How does a binder grip a surface crowded with acidic side chains? This site on TsgA13, a putative ABC transporter glucose-binding protein from Haloferax volcanii, mixes carboxylates, which need polar partners when they shed water, with nonpolar patches. The binder here is a nanobody. All structures and binding effects below are computed predictions, not experimental measurements.

Target: TGGDTGDTDDTEASETTASEGTTSGTTTGDVETTDGGGPSEGETVNAAWVYISEIGDLGWSWAHDQARQAVDEQYDWLETEYTEAVAPSDSERVFEQYAQGDVDVIFGTTFGYQDPMYAVAEDYPDTVFEHATGYRTRENMGRYMGRIYEPRYLAGQATGMVTENNTIGYVAAFPIPEVVRSINAMALGARSVNPEATFKVRWVNAWFDPPTAREAANALIDEGCDVIAQEQDSPAAVRAASDAGVWTSGYNAPMGQFGGENYLISPIWDWTEFYGPTLESLHEGSWEADAFWGGMETGVPMLDEWGPNVSQEVKDQVAATEEQILNDELDVWAGSAFEGESDEFLFQEMSSFVEGVEGEVPS

Starting nanobody: EVQLVESGGGLVQPGGSLRLSCAASGFTFRNYGMYWVRQAPGKGLEWVSEISSGGSLTKYPDSVKGRFTISRDNAKNTLYLQMNSLRPEDTAVYYCARGSTYYKWGSGTFDYRGQGTLVTVSS

Co-folded model of the target and the binder:
Amino acid sequence: TGGDTGDTDDTEASETTASEGTTSGTTTGDVETTDGGGPSEGETVNAAWVYISEIGDLGWSWAHDQARQAVDEQYDWLETEYTEAVAPSDSERVFEQYAQGDVDVIFGTTFGYQDPMYAVAEDYPDTVFEHATGYRTRENMGRYMGRIYEPRYLAGQATGMVTENNTIGYVAAFPIPEVVRSINAMALGARSVNPEATFKVRWVNAWFDPPTAREAANALIDEGCDVIAQEQDSPAAVRAASDAGVWTSGYNAPMGQFGGENYLISPIWDWTEFYGPTLESLHEGSWEADAFWGGMETGVPMLDEWGPNVSQEVKDQVAATEEQILNDELDVWAGSAFEGESDEFLFQEMSSFVEGVEGEVPS
Amino acid sequence: EVQLVESGGGLVQPGGSLRLSCAASGFTFRNYGMYWVRQAPGKGLEWVSEISSGGSLTKYPDSVKGRFTISRDNAKNTLYLQMNSLRPEDTAVYYCARGSTYYKWGSGTFDYRGQGTLVTVSS
């Protein structure tokens, strides 16, 4: 596959997702009029995206670029460009080059861009910066992330209902709060409908390493896992599960084509729900730095469509729980060790597993 | 099977307001962008509004911008159109329609629509 650029060493920034207060997560049940009718006459907005990996990876960078393409097509007043496969160590130069040019807004899409972007934003106060996954801001630098643990919880319920061995494998990236949070949410979801469900975790120690992700998936299957979930920037674990005839849940992108007959569902991203309003606010001159932390009510974190063999019983259960999440009637963390923890804690501090996840988080 | 059922139409005087609703079933509502379209007597279909699957993006033609507001409640699988400052030229059958591609906003195409609800603006 052409998307296998395994540049993961720059994730030494540990993707320790800084937490932020819950400013954007309050849009649940929103019937508010958005100020987003068709574009009014105004100046062109020039926007640039900086991606950690190639946009063909069917992972994190792909998901952001799908949204760039969508907004580029939609808005007559918008010009977009991007630079892919930018290691954090090169990112300051790339941000500076954009800020020196005609670019009005720069989107930096990975945690390792935090300090480079923060530095450049100080030097270019007339340029707007938006940083995905981080926790630092300036008057001209906002941040954004979605509560992917909400659809993780829902996908977790599905895994709990379909497992016959009560053993679910999770092919994980790095033992950082972002990933621990996803594992825990999936386990809580599964156990909310199947108290006997347990999770086995294998750490790839990379966001993108298809051969290692495939090997991890196969090892989990050999250990008796009859459902494979993953948190990787490729479909490799999903493909491995499909090849073995094992239920599978992907991440980032719709993965039905890779999971085939054993596809369950995936937590995925629709970044247009963030980029659209943000770019409209720039066009209108109303943009302000903010700490977007959106749940499923915003449409940013979401679920893919169901696989072809998923029962109506599973679909109904997940739909009922999703309704509760959308109505702000379900706390994913209720009854767990993390009940009542702040968003900042969830972002920065979660370093242990909930009940039902085997082992301990590596230090 | 996809079903879209509109309601809330009726007779209203110029300057009045109406709120249309569309109950959706048979598909995963939250994954699709949605449209309101209308057909005035003797005319073709005219799009009236579009809303993204998550509800954060909306679009209107100039003819209704500022007067109409599209919204959705994904927990209830319901699409809405609030119509204010109605004019005689707003008289039409209004249809709720599902975007052709899930979660993709702005495609400009739809694949299913309801039976419609009649709005008549007349003194």

Numbering runs sequentially along each chain, not by an antibody scheme. Initially, the nanobody's CDR1 loop meets target L303, E305 and E322, CDR2 hydrogen-bonds to target E273, and CDR3 supplies aromatic packing. Each variant changes the incumbent, the best nanobody so far, and is compared with it.

## Variant 1

What do N31S, G33Y and S53T do together?

Prediction: The effect is strongly negative, and no reliable binding arrangement emerges. Beforehand, binder N31 grazes target residues 302–305, G33 has no stable contact, and S53 hydrogen-bonds to target E273. Tyrosine may crowd the space glycine leaves, but no change is isolated.

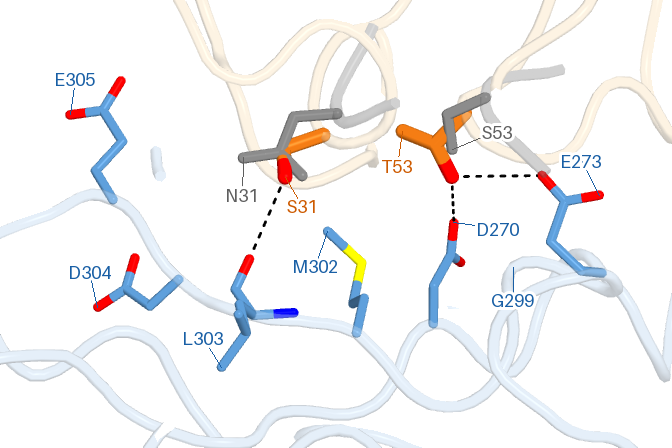
N31S and S53T near target D270, E273 and L303, with old side chains gray, new ones orange and target residues blue. Here and below, any dashes link polar atoms that lie close in one sampled model; the description keeps to bonds found in a majority of the models.

## Variant 2

What about S53T alone, in CDR2?

Prediction: A large positive effect makes this the incumbent. Position 53 trades hydrogen bonds with target E273 for one with D270. The nanobody shifts, bringing its Y102 against target I268 and M302. Threonine keeps the hydroxyl and adds a methyl that may orient it. The previous loss therefore seems to involve the other changes.

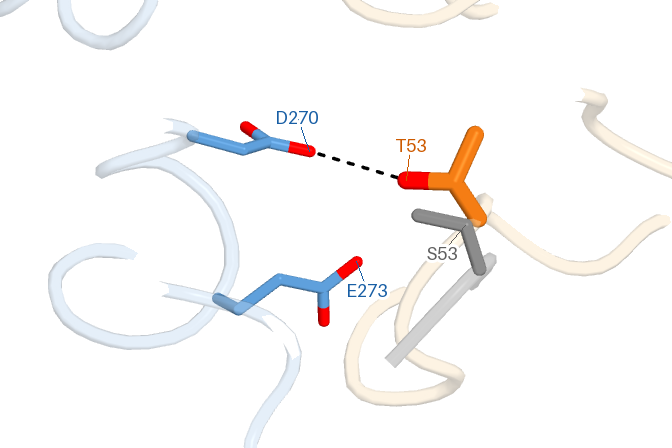
S53T beside target D270 and E273.

## Variant 3

How do T28I, N31S and G33R in CDR1 fare with Y102W in CDR3?

Prediction: The effect is positive, and all four are carried forward. Where binder T28 only brushes target E305, I28 rests against E305 and W306 and hydrogen-bonds to E305 through its backbone. Binder position 31 switches its hydrogen bond from target E305 to the L303 backbone. Binder W102 loses target D304 but adds W62 and D270, while binder R33 finds no lasting partner. Broader nonpolar packing plausibly helps, though credit cannot be divided.

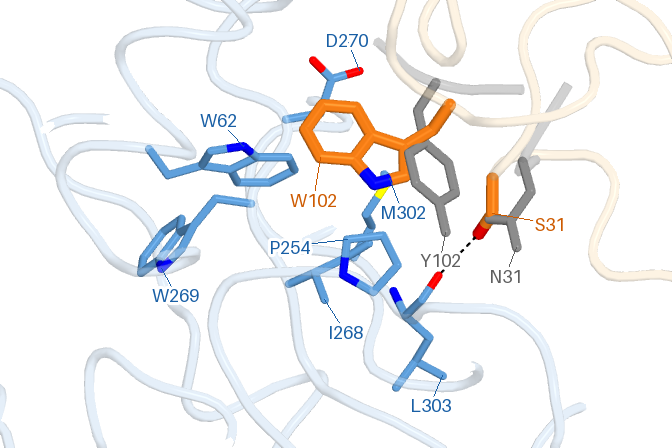
Y102W and N31S with target W62, D270, M302 and L303.

## Variant 4

What follows from I28T, R33W and W102Y?

Prediction: The result is strongly negative, with no dependable pose. The reversions shrink side chains that cover target W306 and W62, while tryptophan adds a bulky ring at binder position 33. Either could be responsible.

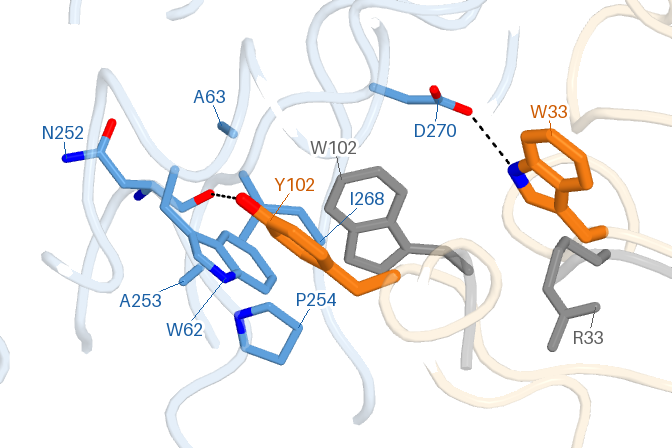
W102Y and R33W near target W62, P254 and I268.

## Variant 5

How does framework P61A combine with R98K and K104Q in CDR3?

Prediction: The effect is large and negative. Of these positions, only 98 even grazes the target, at E305, before and after. Yet the nanobody moves and its I28 loses target E305, suggesting an indirect effect on loop placement.

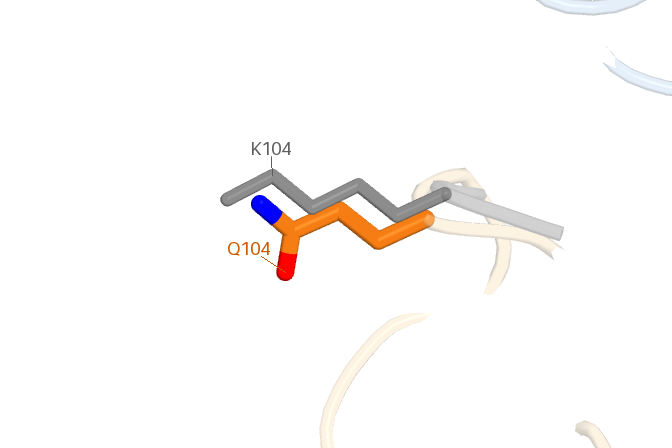
K104Q, with no target residue near enough to draw.

## Variant 6

What happens with I28T, W102Y and K104P?

Prediction: A strongly negative effect leaves no trustworthy complex. Binder I28 and W102, both packing residues, are again replaced together. Binder K104 has no stable target contact to lose, but proline could distort its loop.

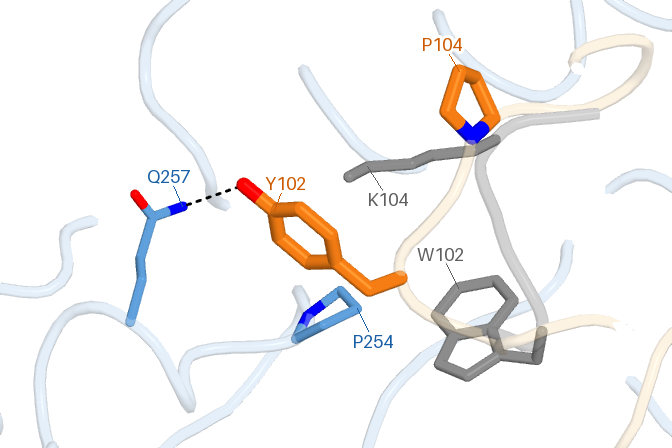
W102Y and K104P near target P254 and Q257, with the old binder overlaid on the new pose.

## Variant 7

How does CDR1 respond to I28Y and R30I?

Prediction: The effect is sharply negative, and the pose becomes uncertain. In the incumbent, R30 forms a salt bridge with target E322, which isoleucine cannot make. Tyrosine may also fit poorly against target E305 and W306.

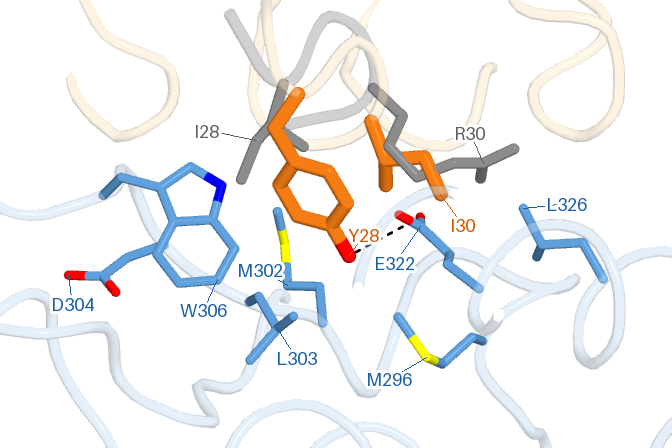
I28Y and R30I with target W306, E322 and L326.

## Variant 8

What does an added methyl do in S31T?

Prediction: Its effect is strongly negative. Binder S31 hydrogen-bonds to the target L303 backbone, whereas T31 instead presses against target M302 and L303. The nanobody shifts, and its W102 loses target W62, D270 and M302. This spot apparently lacks room for a branch so near the backbone.

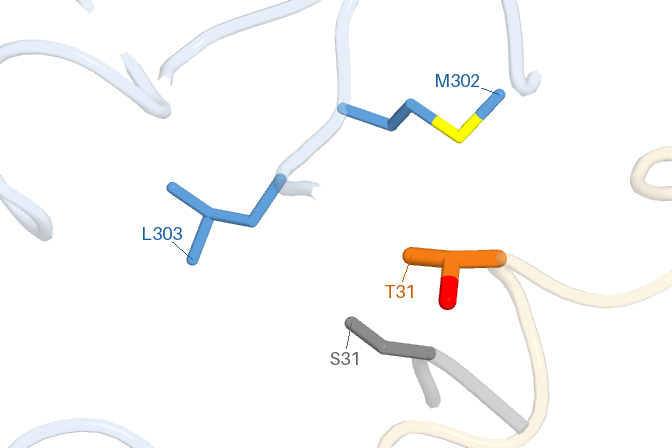
S31T beside target M302 and L303.

## Variant 9

What comes of K65E in the framework and T109D in CDR3?

Prediction: The effect is positive, and both join the incumbent. Neither position holds a target contact before or after, although the pose adjusts and binder R30 gains a hydrogen bond to the target M296 backbone. The contacts do not explain why added negative charge is favored.

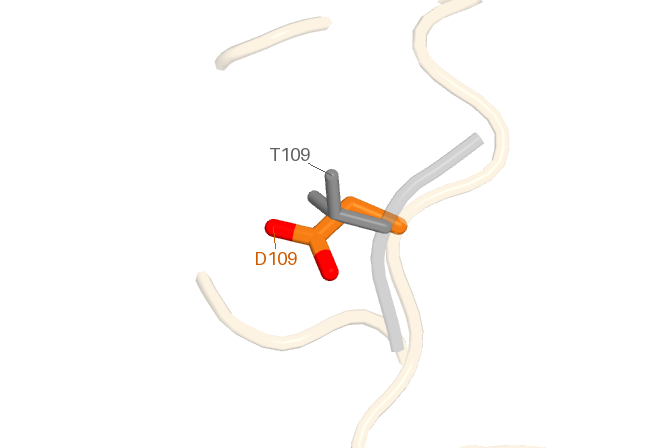
T109D, with no target residue within drawing range.

## Variant 10

What does P61A do by itself?

Prediction: The effect is essentially neutral, so the incumbent stays. Neither proline nor alanine engages the target from this framework position, though some contacts elsewhere rearrange.

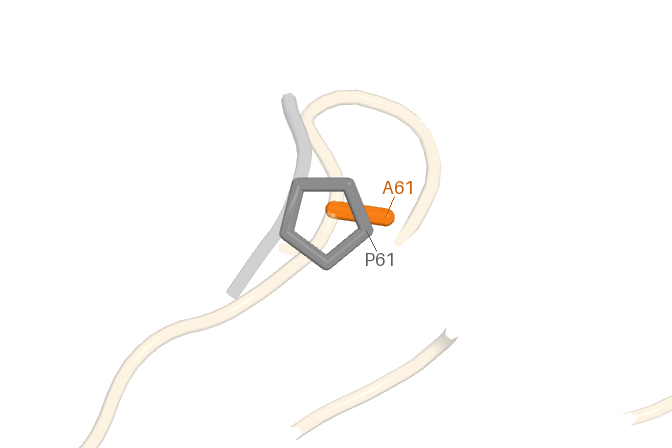
P61A, with no target residue close enough to show.

## Variant 11

How do I28S, G54K and L57Y fare?

Prediction: They have a large negative effect, with no credible docking. Serine removes nonpolar bulk that meets target W306. Binder G54 hydrogen-bonds through its backbone to target E273, and binder L57 lies against target A70, Q74, Y75 and T272. Larger residues might disturb either fit.

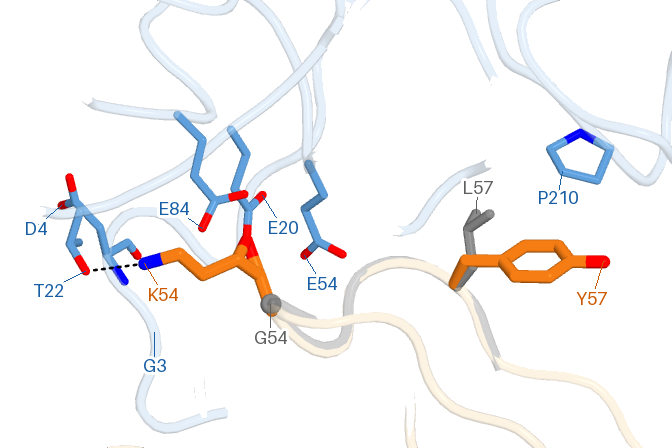
G54K and L57Y with target D4, E20 and E54, the old binder overlaid on the new pose.

## Variant 12

What if P61A is paired with R98K?

Prediction: The outcome is strongly negative. Binder position 98 loses its faint touch on target E305, and binder I28 also lets go of that glutamate. Since P61A alone is neutral, R98K appears costly in this combination.

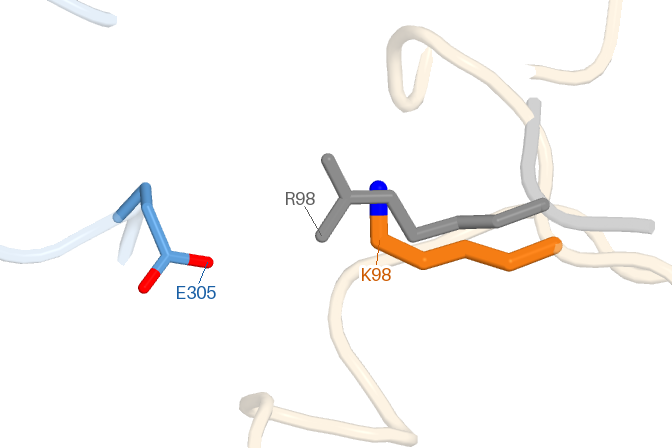
R98K near target E305.

## Variant 13

And if R98K is paired with K104N?

Prediction: The effect is slightly positive, and both are kept. Binder K98 again has no firm contact, while N104, unlike the lysine it replaces, brushes target Q66. This time binder I28 keeps target E305. The contacts hardly explain the gain, but R98K evidently depends on its company.

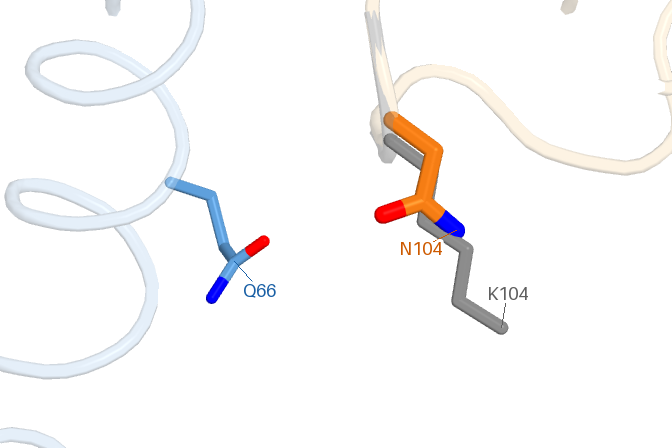
K104N near target Q66.

## Variant 14

What do S52H and K59Y do in CDR2?

Prediction: Their effect is strongly negative, leaving no convincing pose. Binder S52 hydrogen-bonds to target E273, and binder K59 forms a salt bridge with target E73. Histidine may crowd the first site, and tyrosine lacks the charge for the second.

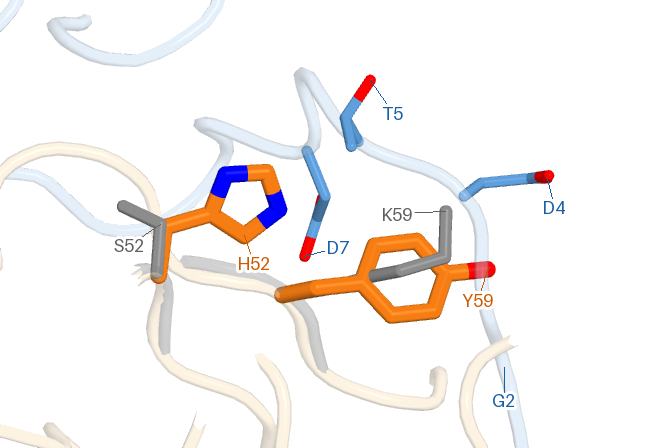
K59Y and S52H with target D4, T5 and D7, the old binder overlaid on the new pose.

## Variant 15

How does an amide serve in T53N?

Prediction: The effect is negative. Threonine's side chain hydrogen-bonds to target D270 and E273. Asparagine keeps the backbone bond to E273, but its side chain leans on target D270 and M302 and bonds to the G299 backbone. A hydroxyl seems better placed for these carboxylates.

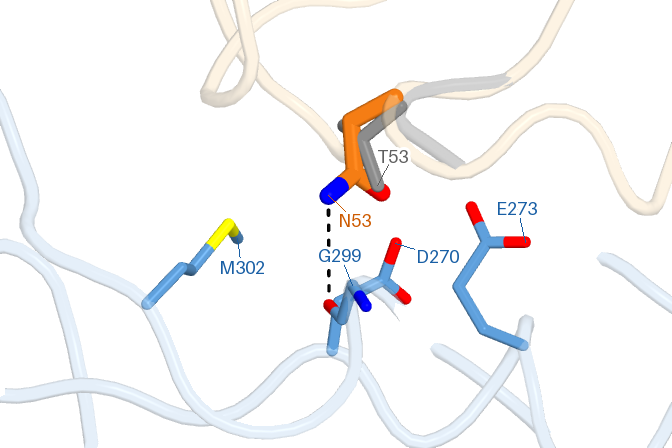
T53N among target D270, E273, G299 and M302.

## Variant 16

What results from P61A, S100K and N104Q?

Prediction: A slight negative effect leaves the incumbent in place. Binder position 104 loses its light touch on target Q66, and the other two remain without stable contacts. That is too little to establish a cause.

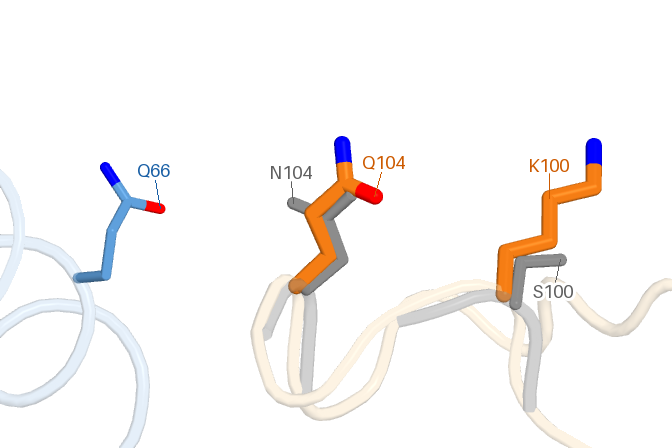
N104Q and S100K with target Q66.

## What this target wants

The best design is variant 13, predicted to be far better than the start. It carries T28I, N31S, G33R, S53T, K65E, R98K, Y102W, K104N and T109D.

Final nanobody: EVQLVESGGGLVQPGGSLRLSCAASGFIFRSYRMYWVRQAPGKGLEWVSEISTGGSLTKYPDSVEGRFTISRDNAKNTLYLQMNSLRPEDTAVYYCAKGSTWYNWGSGDFDYRGQGTLVTVSS

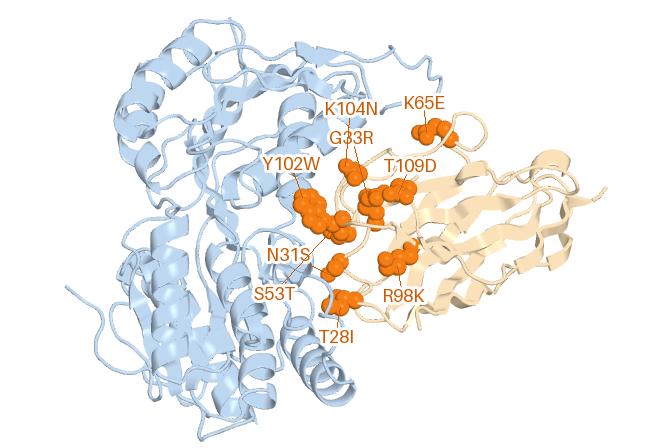
The final complex, with the target pale blue, the binder pale orange and side chains that differ from the start as orange spheres.

The predictions favor small hydrogen-bond donors around target D270 and E273, supplied by binder S52, T53, S56 and the G54 backbone. Threonine at 53 is the only gain traced to a single change. They also favor serine at binder position 31, facing the target L303 backbone.

Around these polar contacts, the modelled interface uses aliphatic side chains at binder I28 and L57 and aromatic ones at Y32, W102, Y103 and W105. Positive charges at binder R30 and K59 pair with target E322 and E73. Support for these positions comes from contacts and grouped changes, so it is less direct.

The predictions disfavor threonine at 31, asparagine at 53 and P61A combined with R98K. They also go against combinations that put aromatics at 33, enlarge the small CDR2 residues, remove the salt bridges or trim the packing at 28 and 102.